# Side-chain variation in a minibinder against a pterin-binding domain-containing protein

A surface that mixes acidic, basic and nonpolar groups poses a difficult chemical problem, because a binder must cover the nonpolar parts without stripping water from charges that it leaves unpaired. The site examined here, on a pterin-binding domain-containing protein from Hyphomicrobiales, presented such a mixture across its helices and loops.

Target sequence: MSKVFEELSIPPDAVENGGVEVLRAAVVDGAVSVALRRAFDDPATWGRLLIDLARQAARAYALETEMSEDEAFERIRAGLEAESLAPDTMN

Starting minibinder, 89 residues: SSLFHLLYLPGGKEIEDEFFEAVNKAKKEKKSKEELIKAYNEIADFLEKAREKFINDPKISEEMLDYYLKALDEMLEIYGKVVAKKISQ

This is the structural model for those sequences.
Amino acid sequence: MSKVFEELSIPPDAVENGGVEVLRAAVVDGAVSVALRRAFDDPATWGRLLIDLARQAARAYALETEMSEDEAFERIRAGLEAESLAPDTMN
Amino acid sequence: SSLFHLLYLPGGKEIEDEFFEAVNKAKKEKKSKEELIKAYNEIADFLEKAREKFINDPKISEEMLDYYLKALDEMLEIYGKVVAKKISQ
């Protein structure tokens, strides 16, 4: 009872029609924890999911902060690029 | 708070994309008070047409219709706040 997982609502089309959960991400003790199902035959489908996620995150910033969606999306893209290029010895 | 996820629902992608494009433009472009008020009225008209489309769509269940209509109401409310803030600047 002392520990609570604050979960997001099931998308309404999944409630209505059923579906398969493919990704769950949470912040646990200040770090991201991920569970994932390899549901797609083509890994490129993950690429489409990831870009959709980035766009949705940018839209949330556009509603809740002074940033525009374009500004937020560019900052997300820049973060992804920096992490993909970071050498092991940087940290 | 999370925005309703119309993007992934039948007929919702076009509505959500148009709404977020309007928000993006309102935040990026320098517009006069008159231009901002006009943009608000255009979005309000667009969302009202979307409301009528969803109400009249026999393929949308009553439970899903409620979700669509709440999302449209939230979109207009949010856009109104964006416009009001830009006018005050």

All structures and outcomes below were predicted by computation and assessed at the interface, and none was measured. Each design was made from the best one so far, the incumbent, and compared with it. Residues belong to the binder unless identified as the target's.

1. With F4L, in helix 1, the complex was predicted to stay about as stable as before. F4 had made no consistent contact with the target, whereas leucine lay against target L63. This nonpolar contact brought no clear advantage, and the starting design remained the incumbent.

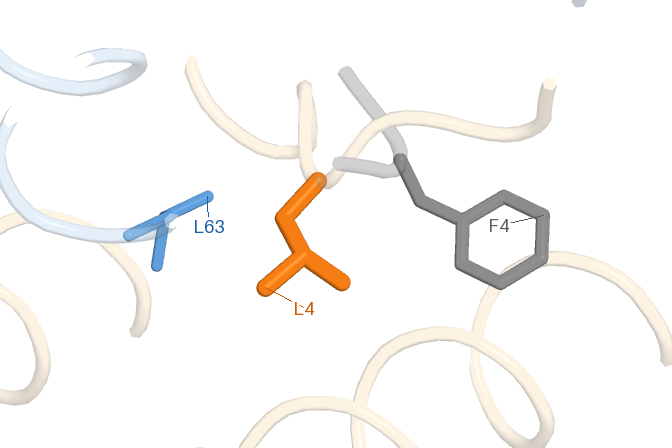
F4L beside target L63, with the old side chain in gray, the new one in orange and the target in blue. Each close-up shows one of several predicted models, with close polar atoms joined by dashes; a bond that most other predictions lack is treated as absent in the text.

2. The F19L variant showed reduced predicted binding to the target. F19, in helix 2, had rested on target L63, and the variant could not be placed reliably on the target. The smaller leucine may have filled that space less well, although no dependable structure was available to confirm this.

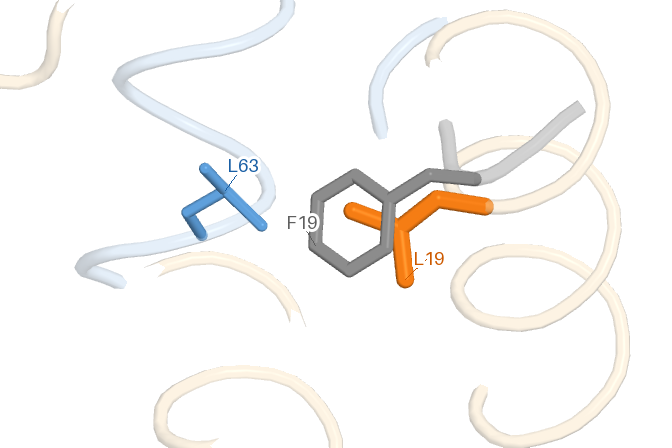
F19L beside target L63.

3. With F19I, N24E and K27E present, the binder's hold on the target was expected to loosen. Along helix 2, F19 had contacted target L63, N24 had hydrogen-bonded to target E69 and D70, and K27 to the backbone of target A62, T65 and M67. The variant had no well-defined binding mode. Glutamates cannot ordinarily donate hydrogen bonds and may have been repelled by this acidic stretch, but the effects of the edits could not be separated.

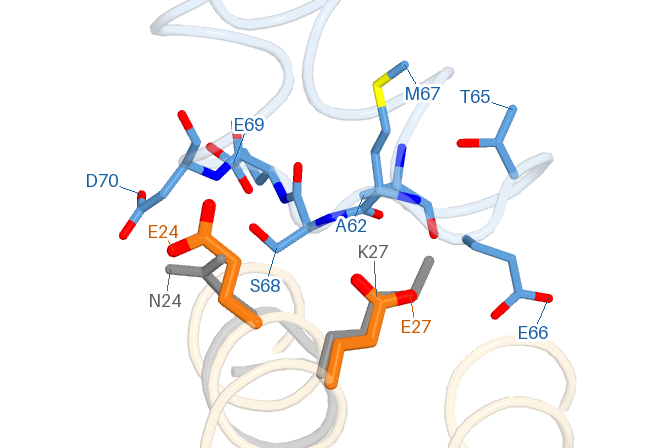
K27E and N24E, superimposed on the incumbent's pose, beside target residues A62 to D70.

4. For the L3D variant, predicted affinity fell relative to the incumbent. L3, in helix 1, had only grazed target L63, and the variant's position on the target was uncertain. So light a contact hardly explained the loss, though aspartate is generally unfavorable both within a helix and beside a nonpolar group.

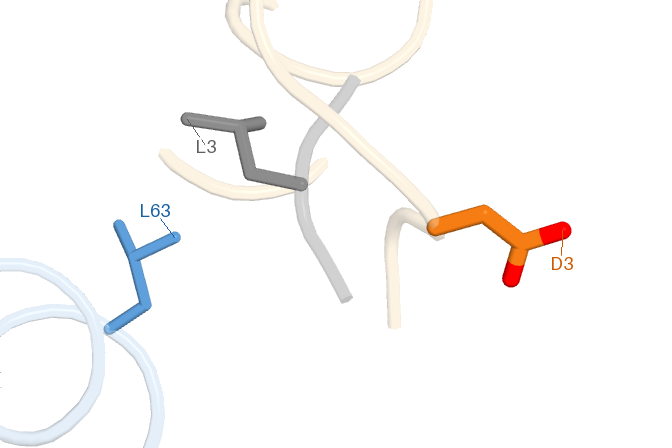
L3D, superimposed on the incumbent's pose, beside target L63.

5. In the variant combining E16K, M64R and I78E, modelled recognition of the target was poorer than in the incumbent. Binder E16, in helix 2, had formed a salt bridge with target R59. In helix 4, M64 had lain against target P12 and target E16, and I78 against target L63. No reliable complex emerged, and either the charge reversal or the charges introduced at nonpolar contacts could have been responsible.

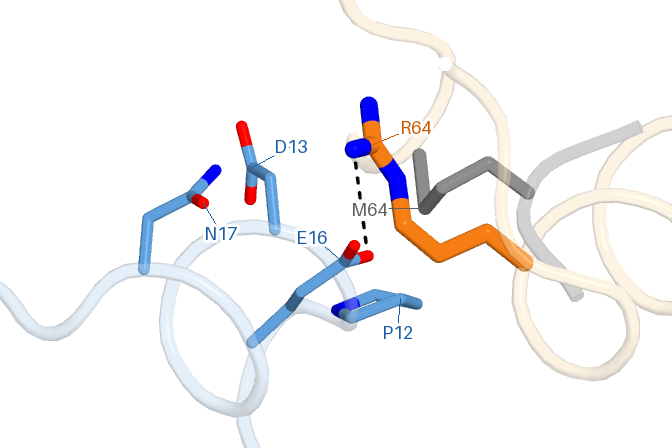
M64R beside target P12, D13, E16 and N17.

6. Owing to Y67W, the complex was predicted to weaken. Y67, in helix 4, had rested on target P12, a common pairing of an aromatic ring with proline. The variant could not be positioned with confidence, perhaps because the larger indole fitted poorly in the space that tyrosine had occupied.

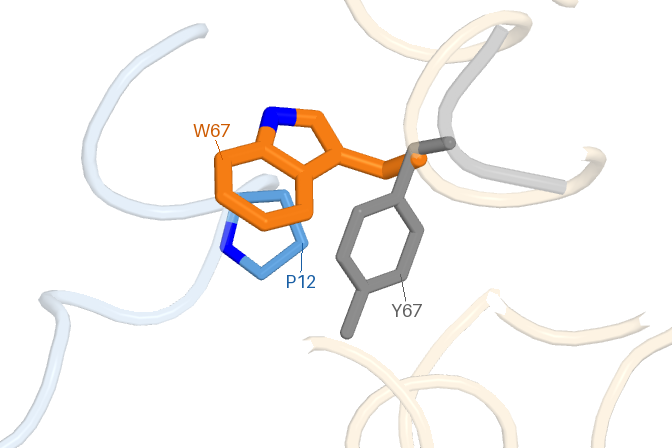
Y67W beside target P12.

7. The variant carrying Y8F and Y67M showed reduced computed binding. Y8, in helix 1, had been in marginal contact with target D13, D52 and Q56, while Y67 had covered target P12. The edits removed a hydroxyl near polar groups and a ring beside proline. Either loss might have mattered, and the variant's binding geometry remained unresolved.

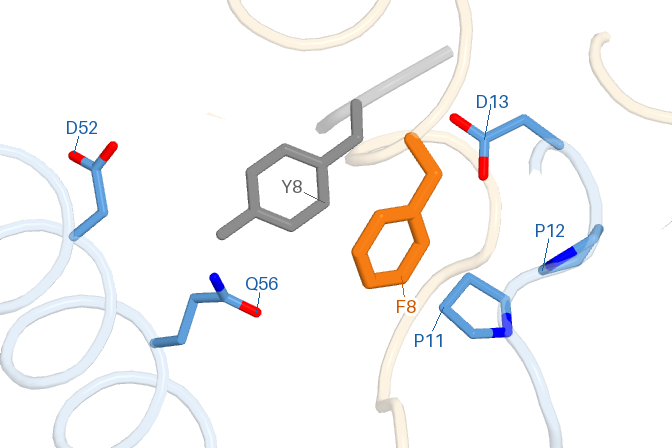
Y8F beside target P11, P12, D13, D52 and Q56.

8. When Y67W and K85Y were both present, the binder's hold was expected to slacken. K85, in helix 4, had formed a salt bridge with target E66 that neutral tyrosine could not reproduce. The variant yielded no trustworthy pose, and since Y67W alone had already been unfavorable beside target P12, the cost of K85Y was unknown.

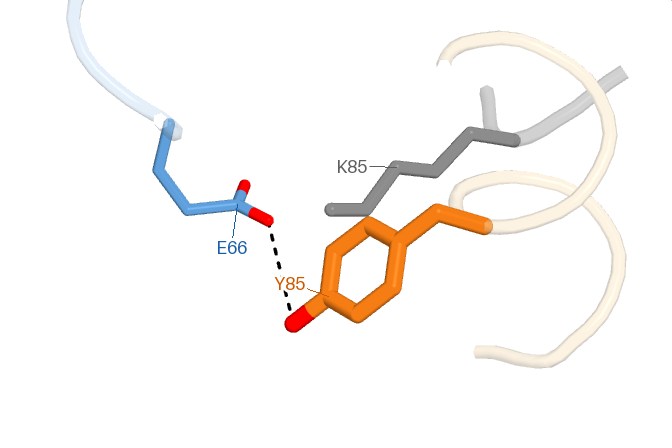
K85Y beside target E66.

9. For the variant with L7K and I78A, predicted affinity rose relative to the incumbent. L7, in helix 1, had simply leaned on target Q56, whereas lysine formed a salt bridge with target D52, despite lying near the positive target R59. A78 kept the contact that isoleucine had made with target L63, and V23 now joined it there. N24 exchanged its bonds to target D70 and the nearby backbone for one to the side chain of target E69. The new ion pair was a plausible source of the gain, although this comparison did not isolate it. Both edits were carried forward.

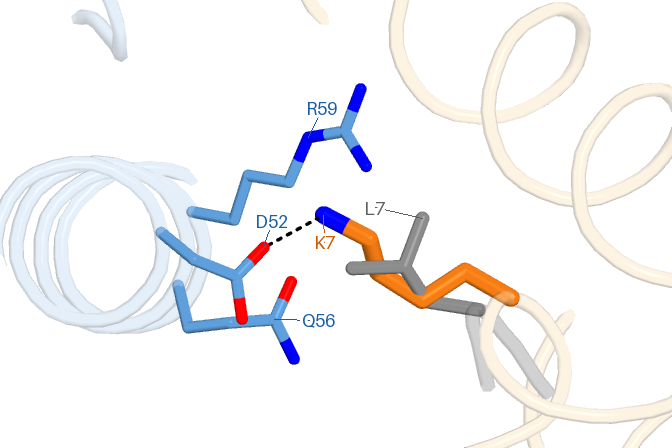
L7K beside target D52, Q56 and R59.

10. In the F4L variant of this new incumbent, modelled recognition of the target improved. F4 had by now come to rest on target L63. Leucine instead lay against target R59 and A60 and made a backbone hydrogen bond to target Q56, while H5 gained a hydrogen bond to target D13. The same edit had been neutral in design 1, which suggested that its value depended on the residues at positions 7 and 78. F4L was retained.

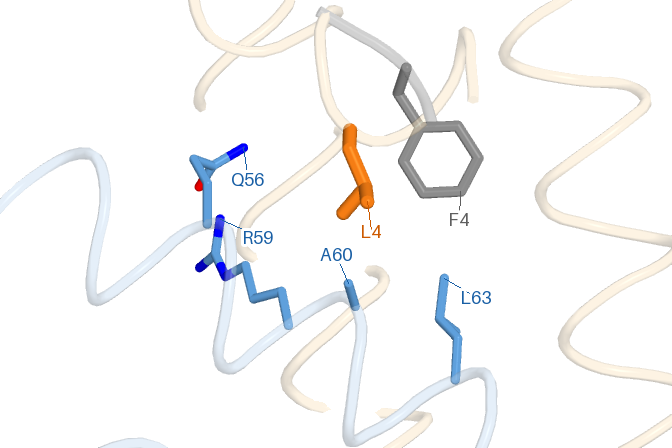
F4L beside target Q56, R59, A60 and L63.

11. Owing to H5F, E16Q and V23L together, the complex was predicted to strengthen. In helix 1, F5 kept histidine's contacts with target P11 and P12 and replaced its hydrogen bond to target D13 with packing. In helix 2, Q16 preserved a hydrogen bond to target Q56 but gave up the salt bridge with target R59, and L23 met target A62 where valine had met target L63. Elsewhere, L4 reached target L63, and N24 moved from the side chain of target E69 back to the backbone of target E69 and D70. Better nonpolar packing may have outweighed the polar losses, but no single edit could be credited. This design became the incumbent.

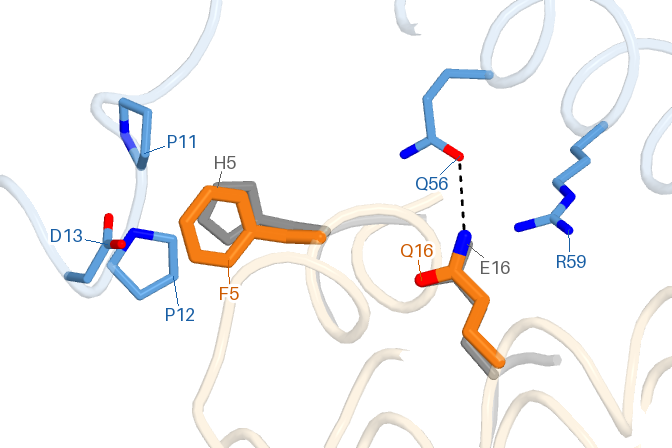
H5F and E16Q beside target P11, P12, D13, Q56 and R59.

12. The F20D variant showed greatly reduced predicted binding. F20, in helix 2, had spanned target R59 and L63, and with aspartate no convincing complex was obtained. Although a carboxylate could in principle pair with arginine, this position appeared to need the broad nonpolar face of the ring.

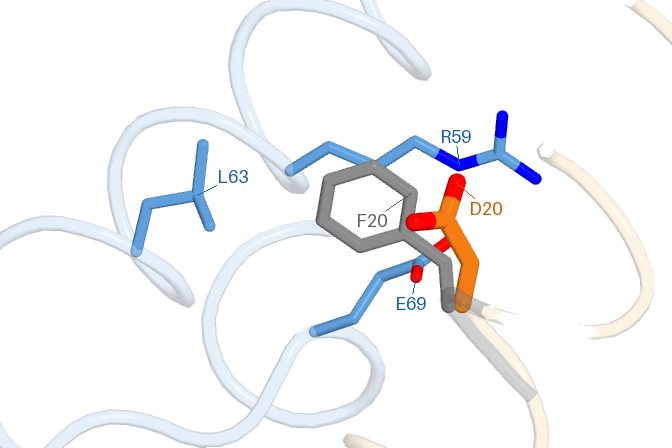
F20D, superimposed on the incumbent's pose, beside target R59, L63 and E69.

13. With L4H present, the binder's hold on the target was expected to loosen sharply. Leucine had fitted against target R59, A60 and L63 and made a backbone hydrogen bond to target Q56, whereas histidine merely brushed that glutamine. Q16 switched its hydrogen bond from target Q56 to target R59, K7 ceased to pack against target Q56, and S61 lost a hydrogen bond to target E16. The flat, polar ring probably seated helix 1 less well on this largely aliphatic patch.

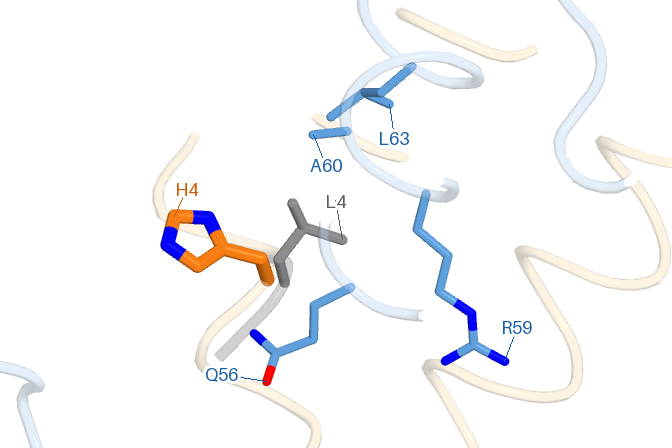
L4H beside target Q56, R59, A60 and L63.

14. For the K7L variant, predicted affinity fell far below that of the incumbent. Leucine still touched target Q56, but the salt bridge with target D52 disappeared, as did the hydrogen bond from Y8 to that aspartate. L4 also lost its backbone bond to target Q56 and its contact with target A60. This reversal isolated position 7 and implied that lysine both paired with the acid and helped to align its own neighbors.

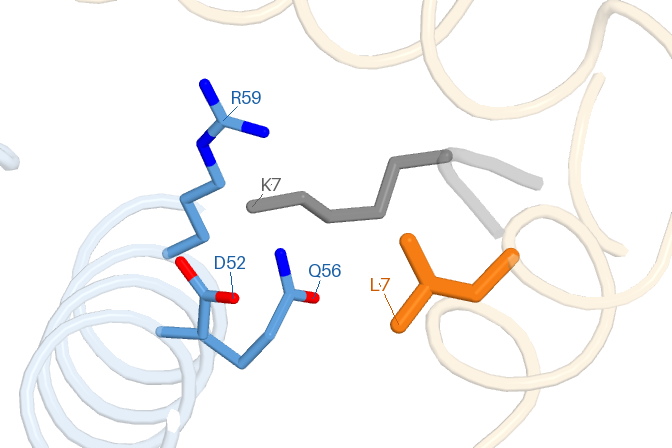
K7L beside target D52, Q56 and R59.

15. In the Y8V variant, computed recognition of the target was poorer than in the incumbent. Y8 had packed against target D52 and Q56 and hydrogen-bonded to both. Valine instead contacted target P12 and D13, while L9 gained a contact with target P12 and S61 lost its bond to target E16. K7 no longer lay close to target R59, but neither this relief nor the new packing seemed to compensate for the lost hydrogen bonds.

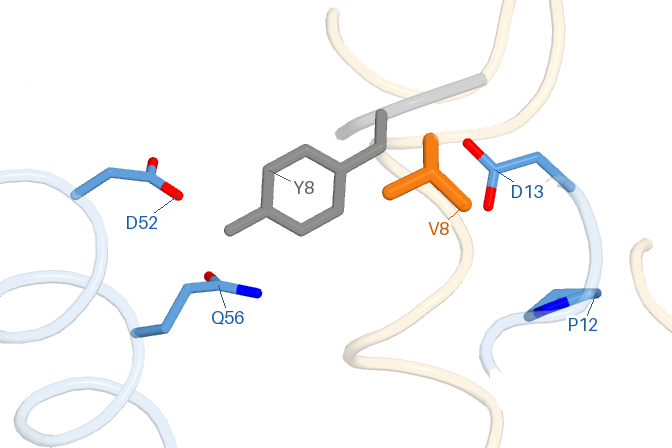
Y8V beside target P12, D13, D52 and Q56.

16. Owing to N24R, the modelled complex weakened. Asparagine had hydrogen-bonded to the backbone of target E69 and D70 and to the latter's side chain, whereas arginine made only glancing contact with target D70. K27 and K28 also lost their packing against target S68, and K28 against target D70. A short amide apparently suited this backbone better than a long side chain, even one of complementary charge.

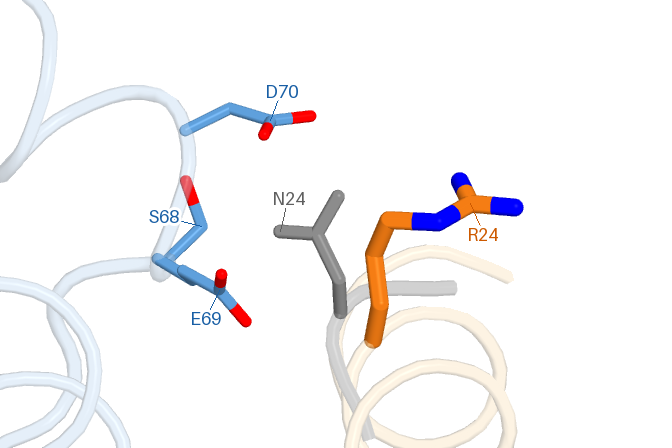
N24R beside target S68, E69 and D70.

17. The K27Y variant showed much weaker predicted binding. Lysine had donated hydrogen bonds to the backbone of target A62, T65 and M67, where a helix gave way to a loop. Tyrosine packed more broadly, against target A62, E66, M67 and S68, but lost the bond to target M67, and K28 lost contact with target S68. A neutral hydroxyl was probably a poor substitute for an ammonium group among clustered carbonyls.

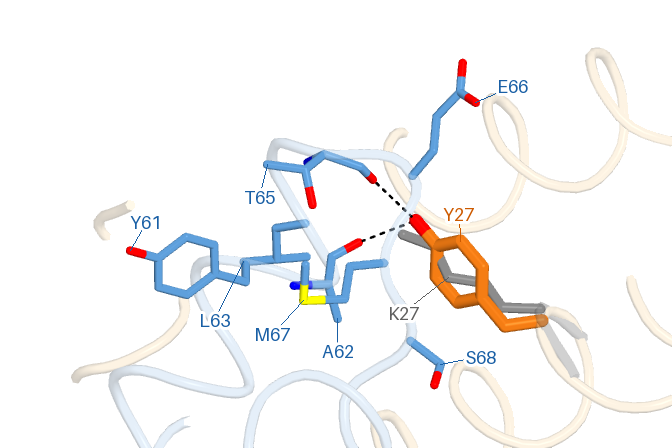
K27Y beside target A62, T65, E66, M67, S68 and their neighbors.

Design 11 was the best overall and was predicted to bind far better than the starting minibinder. It carried F4L, H5F, L7K, E16Q, V23L and I78A.

Final sequence: SSLLFLKYLPGGKEIQDEFFEALNKAKKEKKSKEELIKAYNEIADFLEKAREKFINDPKISEEMLDYYLKALDEMLEAYGKVVAKKISQ

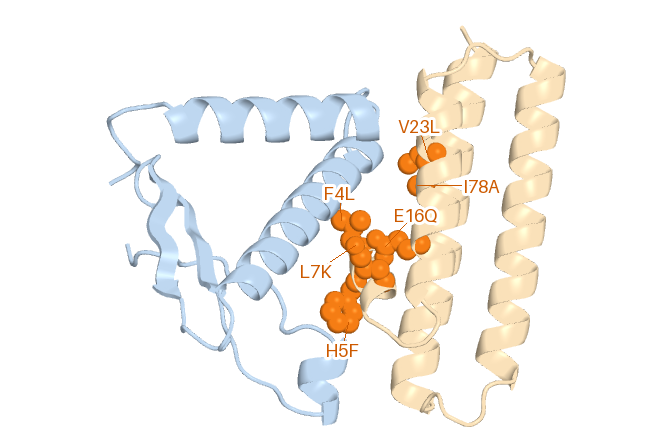
The final complex, with the target in pale blue, the binder in pale orange and the side chains that differ from the start as orange spheres.

Taken together, the predictions favored nonpolar cover for the patch around target R59, A60 and L63, supplied by leucine at binder position 4 and phenylalanine at 20. Around this patch they favored precisely placed polar groups: lysine at 7 and tyrosine at 8 for target D52 and Q56, asparagine at 24 for target E69 and D70, and lysine at 27 for the carbonyls at the end of the target helix. In the starting background, L3, F19 and Y67 were also preferred to the replacements tried. F5, Q16, L23 and A78 were supported only in combination, and the salt bridges from D17, K28 and K85 were never tested alone. The predictions disfavored polar or charged residues on the nonpolar patch, a larger ring at position 67 against target P12, and replacements that offered extra packing or complementary charge at the expense of hydrogen bonds to the target's backbone.